# Minibinder design against a Poaceae Ariadne domain-containing protein

The target is an Ariadne domain-containing protein from Poaceae, possibly a single domain of it.

Target sequence: MRDGDWLTRAHQRLLVSRQVLSQSYAFAYYMFGGEVPTRPQERASLAVARNLFEDQQERLERHVEHLSKVLTADVPVLPEPEVVRAKQEAATLVKTVETLCGELYKCIQEELLTLLVEPMSIAAYRPDGPDRAKELAA

Starting binder: MSLQELLEELKEAFEDFVENNGDPEELKEKLKEVIEELEERAEEDPDDEELKQKVKALKPLLKFFYFSPVYFFSQ

Folding the sequences together gives this model.
Amino acid sequence: MRDGDWLTRAHQRLLVSRQVLSQSYAFAYYMFGGEVPTRPQERASLAVARNLFEDQQERLERHVEHLSKVLTADVPVLPEPEVVRAKQEAATLVKTVETLCGELYKCIQEELLTLLVEPMSIAAYRPDGPDRAKELAA
Amino acid sequence: MSLQELLEELKEAFEDFVENNGDPEELKEKLKEVIEELEERAEEDPDDEELKQKVKALKPLLKFFYFSPVYFFSQ
């Protein structure tokens, strides 16, 4: 059935990558699903960040689906040359999936975390923020 | 510790995890601290629906950070 430790490790990476995707959709639902900001600059920044994040989600989903196809359980009884090819392809896909998860993390850190916390914190506690928070807090 | 200091520490933990193969558990711990502080502020101002929504967006991230090079070799 299983041909070695690499198949088990690749399935573990597939499982974790699906968890990352699932949580990314939950994050996006709340991050992007509320009322659109009234300030035009904040609205434009959110739209750009949303497009970047969703593009990375789609790229990740495609590679996760490809990895899933390569790891189909019935396929591992293949002739040895085909098992070697599947192992190499799975290793490449896992590395790509890791890179794409890193891009999601970076997108959140660089583009979305500031949008998520700074305007809200400034508006709630400091009315003289760099945007129109004082007008909105009224 | 002020919220601004917590947010700076969170950004540093994010950068350490993403750029320097930092410990994802450290990032999760800082994220929990930020979420807890924001939840307290949301309870103190129940009319701030945007703050509540932002807290809800942050919570999925507690189960999000699994792919660092350190994790792949330890699993």

All structures and binding effects here are computed predictions, not measurements.

## The aromatic side chains

Q: What does F14L/F65I do to the starting binder?

A: It is predicted to be severely damaging. Leu14, in helix 1, still meets the target's Ile108, Gln109 and Leu113, but Ile65, in the tail loop, only grazes target Tyr105, where phenylalanine packed. The binder's Tyr66 also loses a backbone hydrogen bond to that tyrosine. Smaller side chains may cover this surface less well.

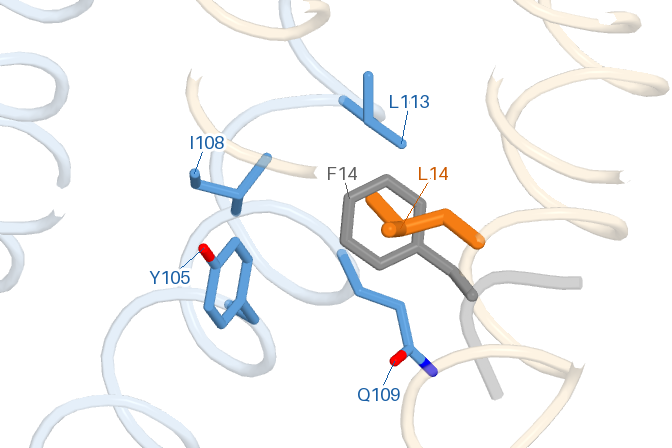
F14L beside Tyr105, Ile108, Gln109 and Leu113, with the old side chain gray, the new one orange and target residues blue. In every panel, a dashed line is a polar contact in that particular model; some don't hold up in repeat predictions, and the text doesn't count them.

Q: And F65R/F72W, both in the tail?

A: Binding becomes far less likely, by the model, and no reliable pose emerges. The original phenylalanines rested on target Tyr105 and Glu98. Added charge or bulk could be responsible.

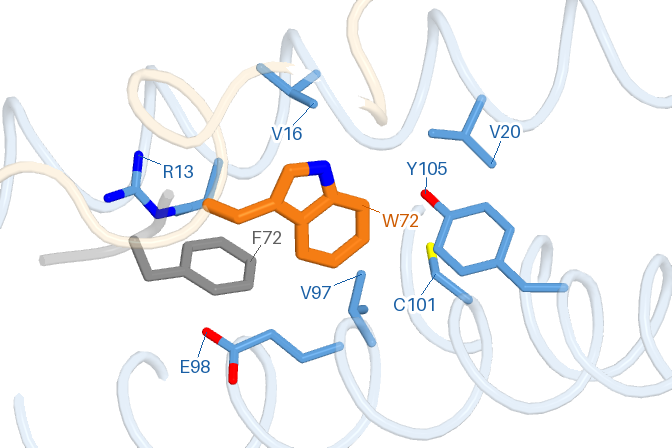
F72W, overlaid on the earlier pose, near target Arg13, Val16 and Glu98.

Q: How does L51V/F64W fare in helix 3?

A: The prediction is heavy damage. Val51 loses leucine's contact with target Met120. Trp64 keeps phenylalanine's packing partners, the target's Val20, Gln23, Ser24, Leu104, Tyr105 and Ile108, but its hydrogen bond switches from Tyr105 to Val20 and the binder shifts. The larger ring may fit this pocket poorly.

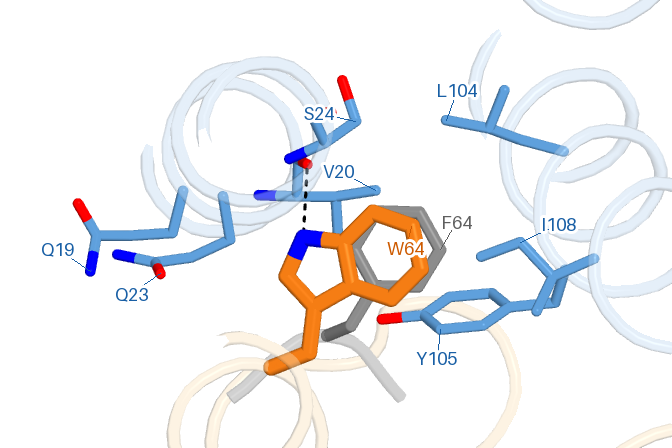
F64W among target Val20, Gln23, Ser24, Leu104, Tyr105 and Ile108.

Q: What about F17V/A57V?

A: This variant is much less likely to bind, by the model. Val17 cannot reach target Tyr105 as phenylalanine did. Val57 adds target Leu116 to alanine's partners, Phe27, Tyr30 and Met31, and the pose moves. A branched side chain may crowd that spot.

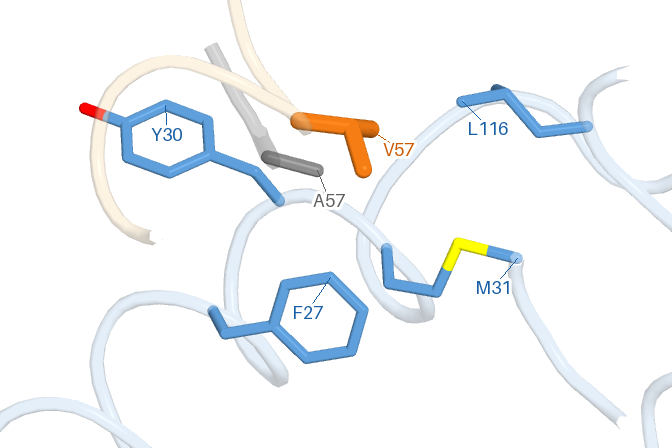
A57V beside target Phe27, Tyr30, Met31 and Leu116.

## The edges of the interface and the tail

Q: What comes of L7I/F72L?

A: The pair is predicted to be advantageous, and both mutations carry forward into the best design so far. Ile7, in helix 1, packs against target Val117 as leucine did, while Leu72 only brushes target Glu98. These contacts do not explain the gain.

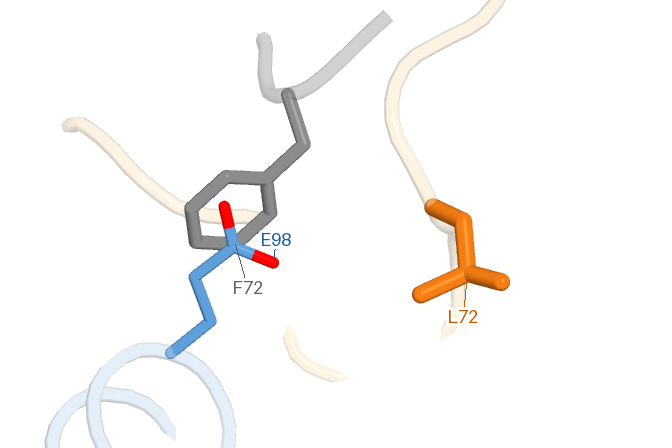
F72L near target Glu98, with the old binder overlaid on the new pose.

Q: What happens with Q53E/F67W?

A: Binding is far less likely, by the model. Glu53, in helix 3, loses glutamine's hydrogen bond to the backbone of target Tyr30, plausibly because a carboxylate cannot donate one. As the binder shifts, Trp67 leaves phenylalanine's site among target Arg13, Val16, Glu98 and Cys101 for Gln19 and Tyr105.

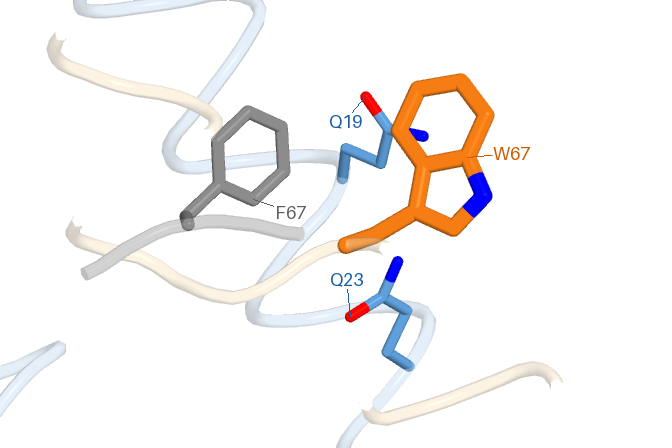
F67W near target Gln19 and Gln23, with the old binder overlaid on the new pose.

Q: And with Q53R/V70I?

A: The binder is more likely to bind, by the model, and this becomes the best design so far, carrying both mutations forward. Glutamine bonded only to target Tyr30; Arg53 hydrogen-bonds to the backbones of Tyr30 and Met31 and packs against Tyr30 and Gly34. Arginine's multiple donors suit the free carbonyls at a helix end. Tail position 70 has no stable contact either way, so Arg53 is the likelier cause, though it is not tested alone.

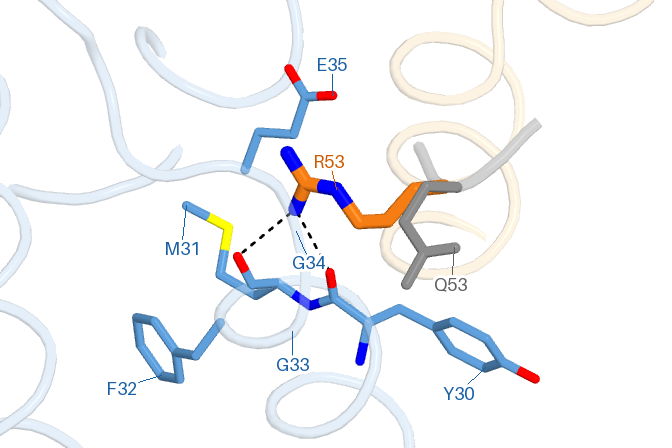
Q53R beside the target stretch from Tyr30 to Glu35.

Q: How does the tail respond to F67L/Y71L?

A: The change is predicted to be very damaging. Position 67 trades target Val16 for Tyr105, and Leu71 grazes target Arg13 and Glu98, where tyrosine had no lasting contact. The binder's Phe64 also loses target Leu104, so tail changes may disturb the neighbouring pocket.

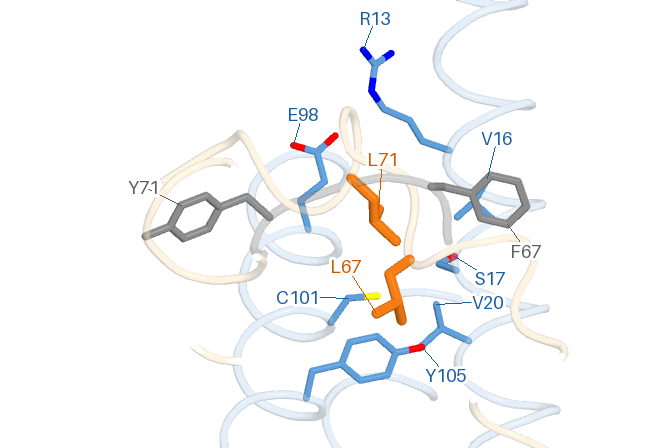
F67L/Y71L near target Arg13, Val16, Glu98 and Tyr105.

Q: What does F17A/F73Y do?

A: It makes binding much less likely, by the model. Ala17 loses target Tyr105 and the pose shifts, while tail position 73 stays free of stable contacts. As with valine in step 4, a short side chain at 17 seems unable to replace the ring.

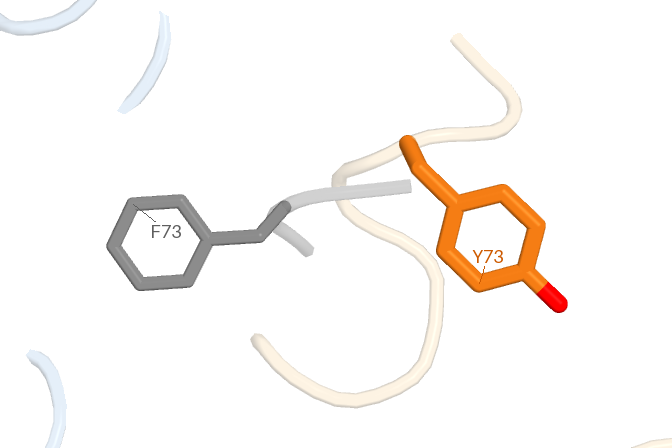
F73Y, with the old binder overlaid on the new pose and no target residue close enough to draw.

## Helix 1 and its neighbours

Q: What is the effect of L3Y/E15D?

A: Severe damage is predicted. Tyr3 hydrogen-bonds to the backbone of target Val117 and Asp15 to target Gln109, where the old residues made little or no contact. Meanwhile the binder's Phe64 loses target Leu104. New peripheral bonds may not compensate for looser central packing.

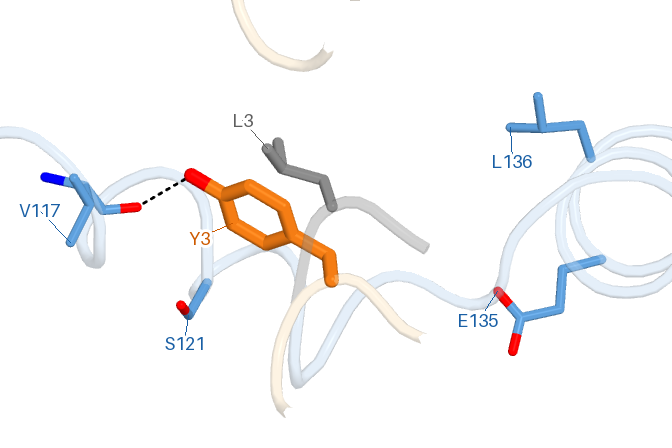
L3Y near target Val117, Ser121, Glu135 and Leu136.

Q: And of L3H/S74E?

A: This pair is predicted to be damaging. Neither original residue had a stable contact. His3 skims target Val117 and Met120, Glu74 skims target Arg13, and the binder's Ile7 loses target Glu118. Such glancing contacts probably offer little.

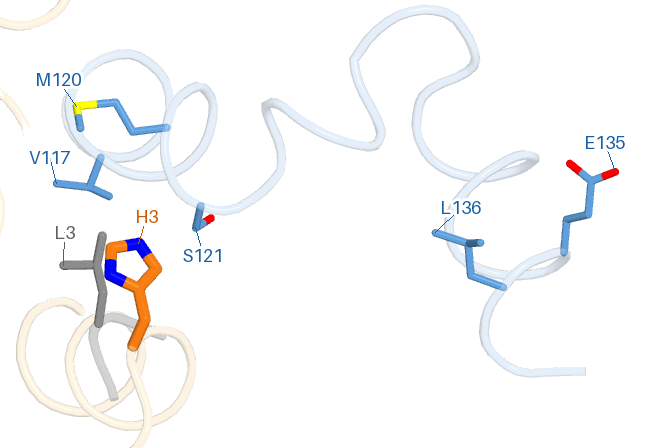
L3H near target Val117, Met120 and Ser121.

Q: How does F14M/K63R compare with the best design so far?

A: It is far less likely to bind, by the model. Met14 keeps target Ile108 and Gln109 but loses Leu113, and the pose moves. Arg63, in helix 3, lies against target Gln23 as lysine did. A flexible chain may be a poor substitute for the broad ring at 14.

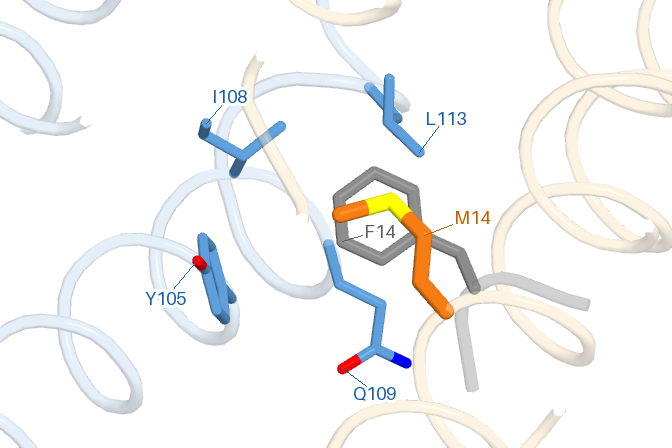
F14M beside target Tyr105, Ile108, Gln109 and Leu113.

Q: What follows from K11M/K54W?

A: The mutations are predicted to be highly damaging. Met11 packs on target Val117 but, being uncharged, forfeits lysine's salt bridge to Glu118. Trp54, in helix 3, moves from lysine's partner, target Leu116, to Met120. The binder shifts, and new salt bridges elsewhere apparently do not compensate.

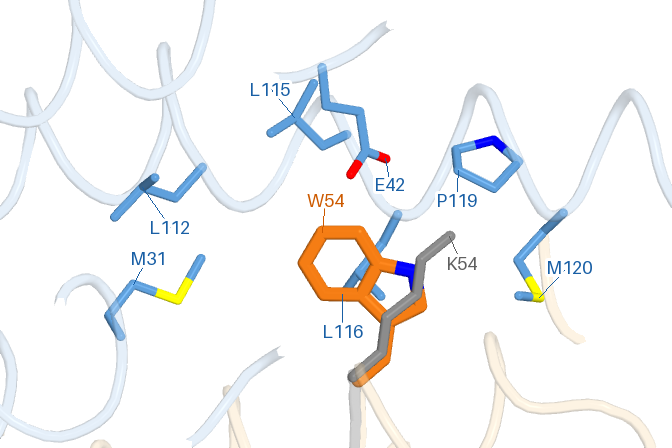
K54W near target Leu116, Pro119 and Met120, with the old binder overlaid on the new pose.

## Helix 3 and the surrounding surface

Q: What does K56W/K63Y bring?

A: By the model, binding is much less likely. The lysines lay against target Tyr30 and Gln23. In the shifted pose, Trp56 only brushes target Glu35 and Val36, and Tyr63 has no stable partner. Slender, flexible chains may suit these edge positions better than bulky rings.

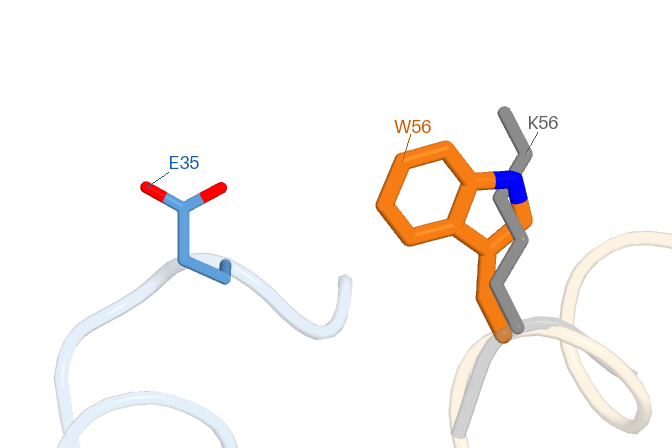
K56W near target Glu35.

Q: What about L3V/F64A?

A: The predicted damage is severe, with no dependable pose. Leu3 had no stable contact, whereas Phe64 filled the pocket between target Val20 and Ile108. Emptying that pocket is the more plausible cause.

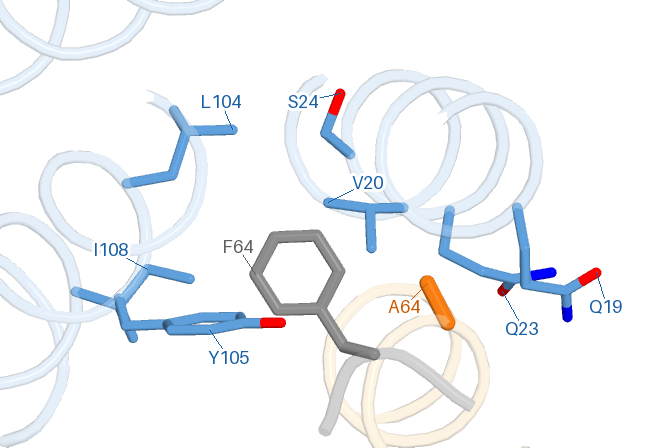
F64A, overlaid on the earlier pose, among target Val20, Gln23, Leu104, Tyr105 and Ile108.

Q: How does F14Y/E19K fare in helix 1?

A: It leaves the binder far less likely to bind, by the model. Lys19 removes a like-charge pairing with target Glu110 but finds no partner. Tyr14 hydrogen-bonds to the backbone of target Tyr105 and gives up Ile108 and Leu113 as the pose shifts. Its hydroxyl may draw the ring off that hydrophobic patch.

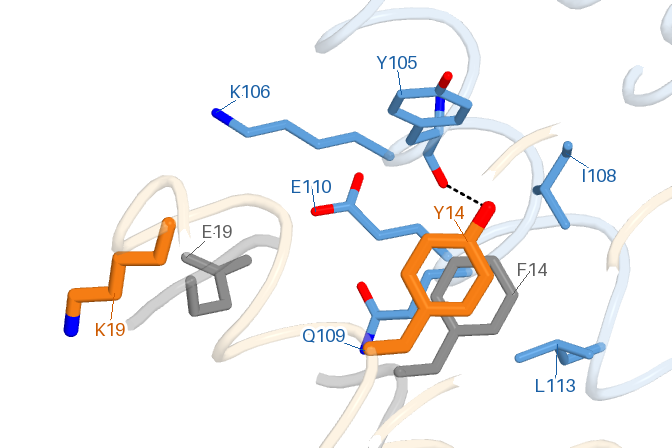
F14Y/E19K near target Tyr105, Ile108, Gln109, Glu110 and Leu113.

Q: And F64M/L72F?

A: The pair is predicted to be tolerated, with no clear gain, and is not kept. Met64 loses target Val20 and Leu104 but retains Gln23, Ser24, Tyr105, Ile108 and the backbone hydrogen bond. Phe72 grazes target Arg13 and Val16 instead of packing on Glu98. Methionine seems large and adaptable enough for the pocket, although the two mutations could offset each other.

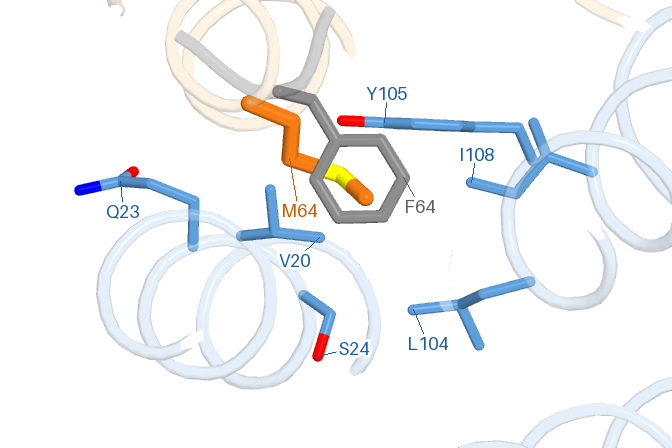
F64M among target Val20, Gln23, Ser24, Leu104, Tyr105 and Ile108.

Q: What happens with V34I/D45E, in helix 2 and a loop?

A: They are predicted to be strongly damaging. Val34 only grazed target Val117, and neither new residue has a stable contact. Elsewhere, the binder's Ile7 and Lys11 lose target Glu118. The local contacts do not explain so large an effect.

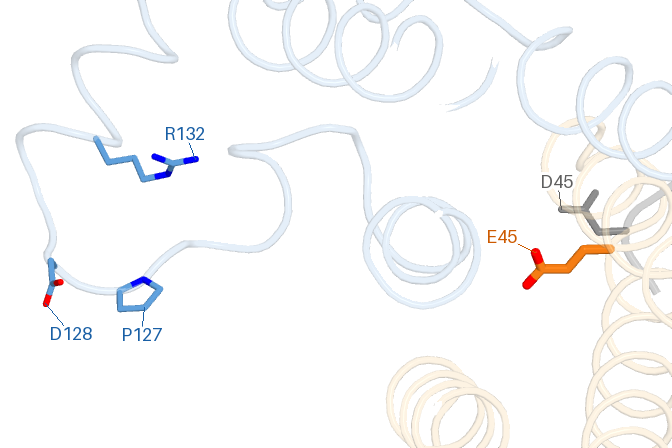
D45E near target Pro127, Asp128 and Arg132.

Q: What does L3I/R53K do?

A: Binding is much less likely, by the model. Position 3 still has no stable contact. Lys53 keeps the charge but loses both of arginine's hydrogen bonds, only skimming target Tyr30, Met31 and Gly33, and the pose shifts. Charge alone seems insufficient, though L3I may contribute.

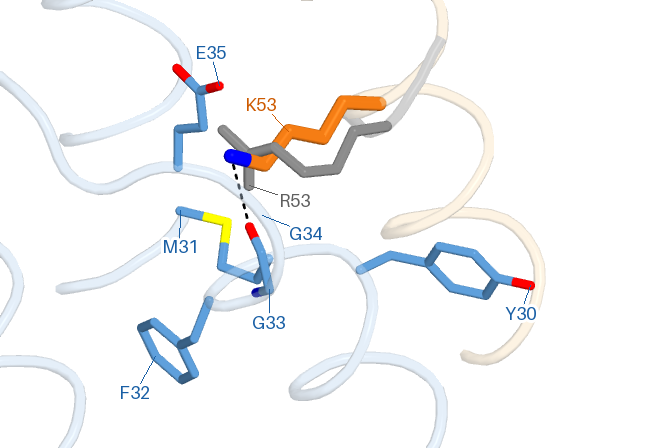
R53K beside the target stretch from Tyr30 to Glu35.

## The whole interface

The best design overall comes from step 7 and carries L7I/Q53R/V70I/F72L. By the model, it is far more likely to bind than the starting binder, and its interface is confidently predicted.

Final binder: MSLQELIEELKEAFEDFVENNGDPEELKEKLKEVIEELEERAEEDPDDEELKRKVKALKPLLKFFYFSPIYLFSQ

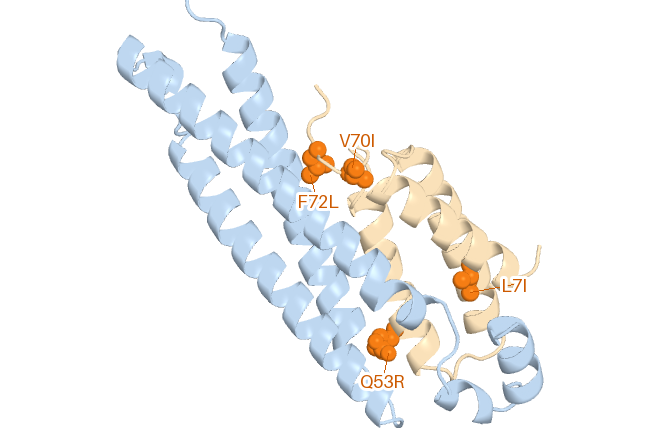
The final complex, with the target pale blue, the binder pale orange and side chains that differ from the start shown as orange spheres.

Mutations come in pairs, so preferences at single positions are inferences. The predictions favor a hydrophobic centre. Binder position 64 needs a sizeable side chain in the pocket around target Val20, Leu104, Tyr105 and Ile108: phenylalanine, or possibly methionine. Phenylalanine is also favored at 14, against target Ile108 and Leu113, at 17 and 65, against Tyr105, and at 67, against Val16. The binder's Ala57, Pro60 and Leu61 cover target Phe27, and 57 is probably best kept small.

At the edges, the predictions favor arginine at 53 for the backbone of target Tyr30 and Met31, lysine at 11 for target Glu118, and isoleucine at 7 against target Val117. They argue against shrinking the central side chains drastically, placing bulky rings at 54, 56 or 63, and trading central packing for peripheral hydrogen bonds. Even outlying positions deserve care, since every variant that replaces the binder's Leu3 is predicted to fare worse.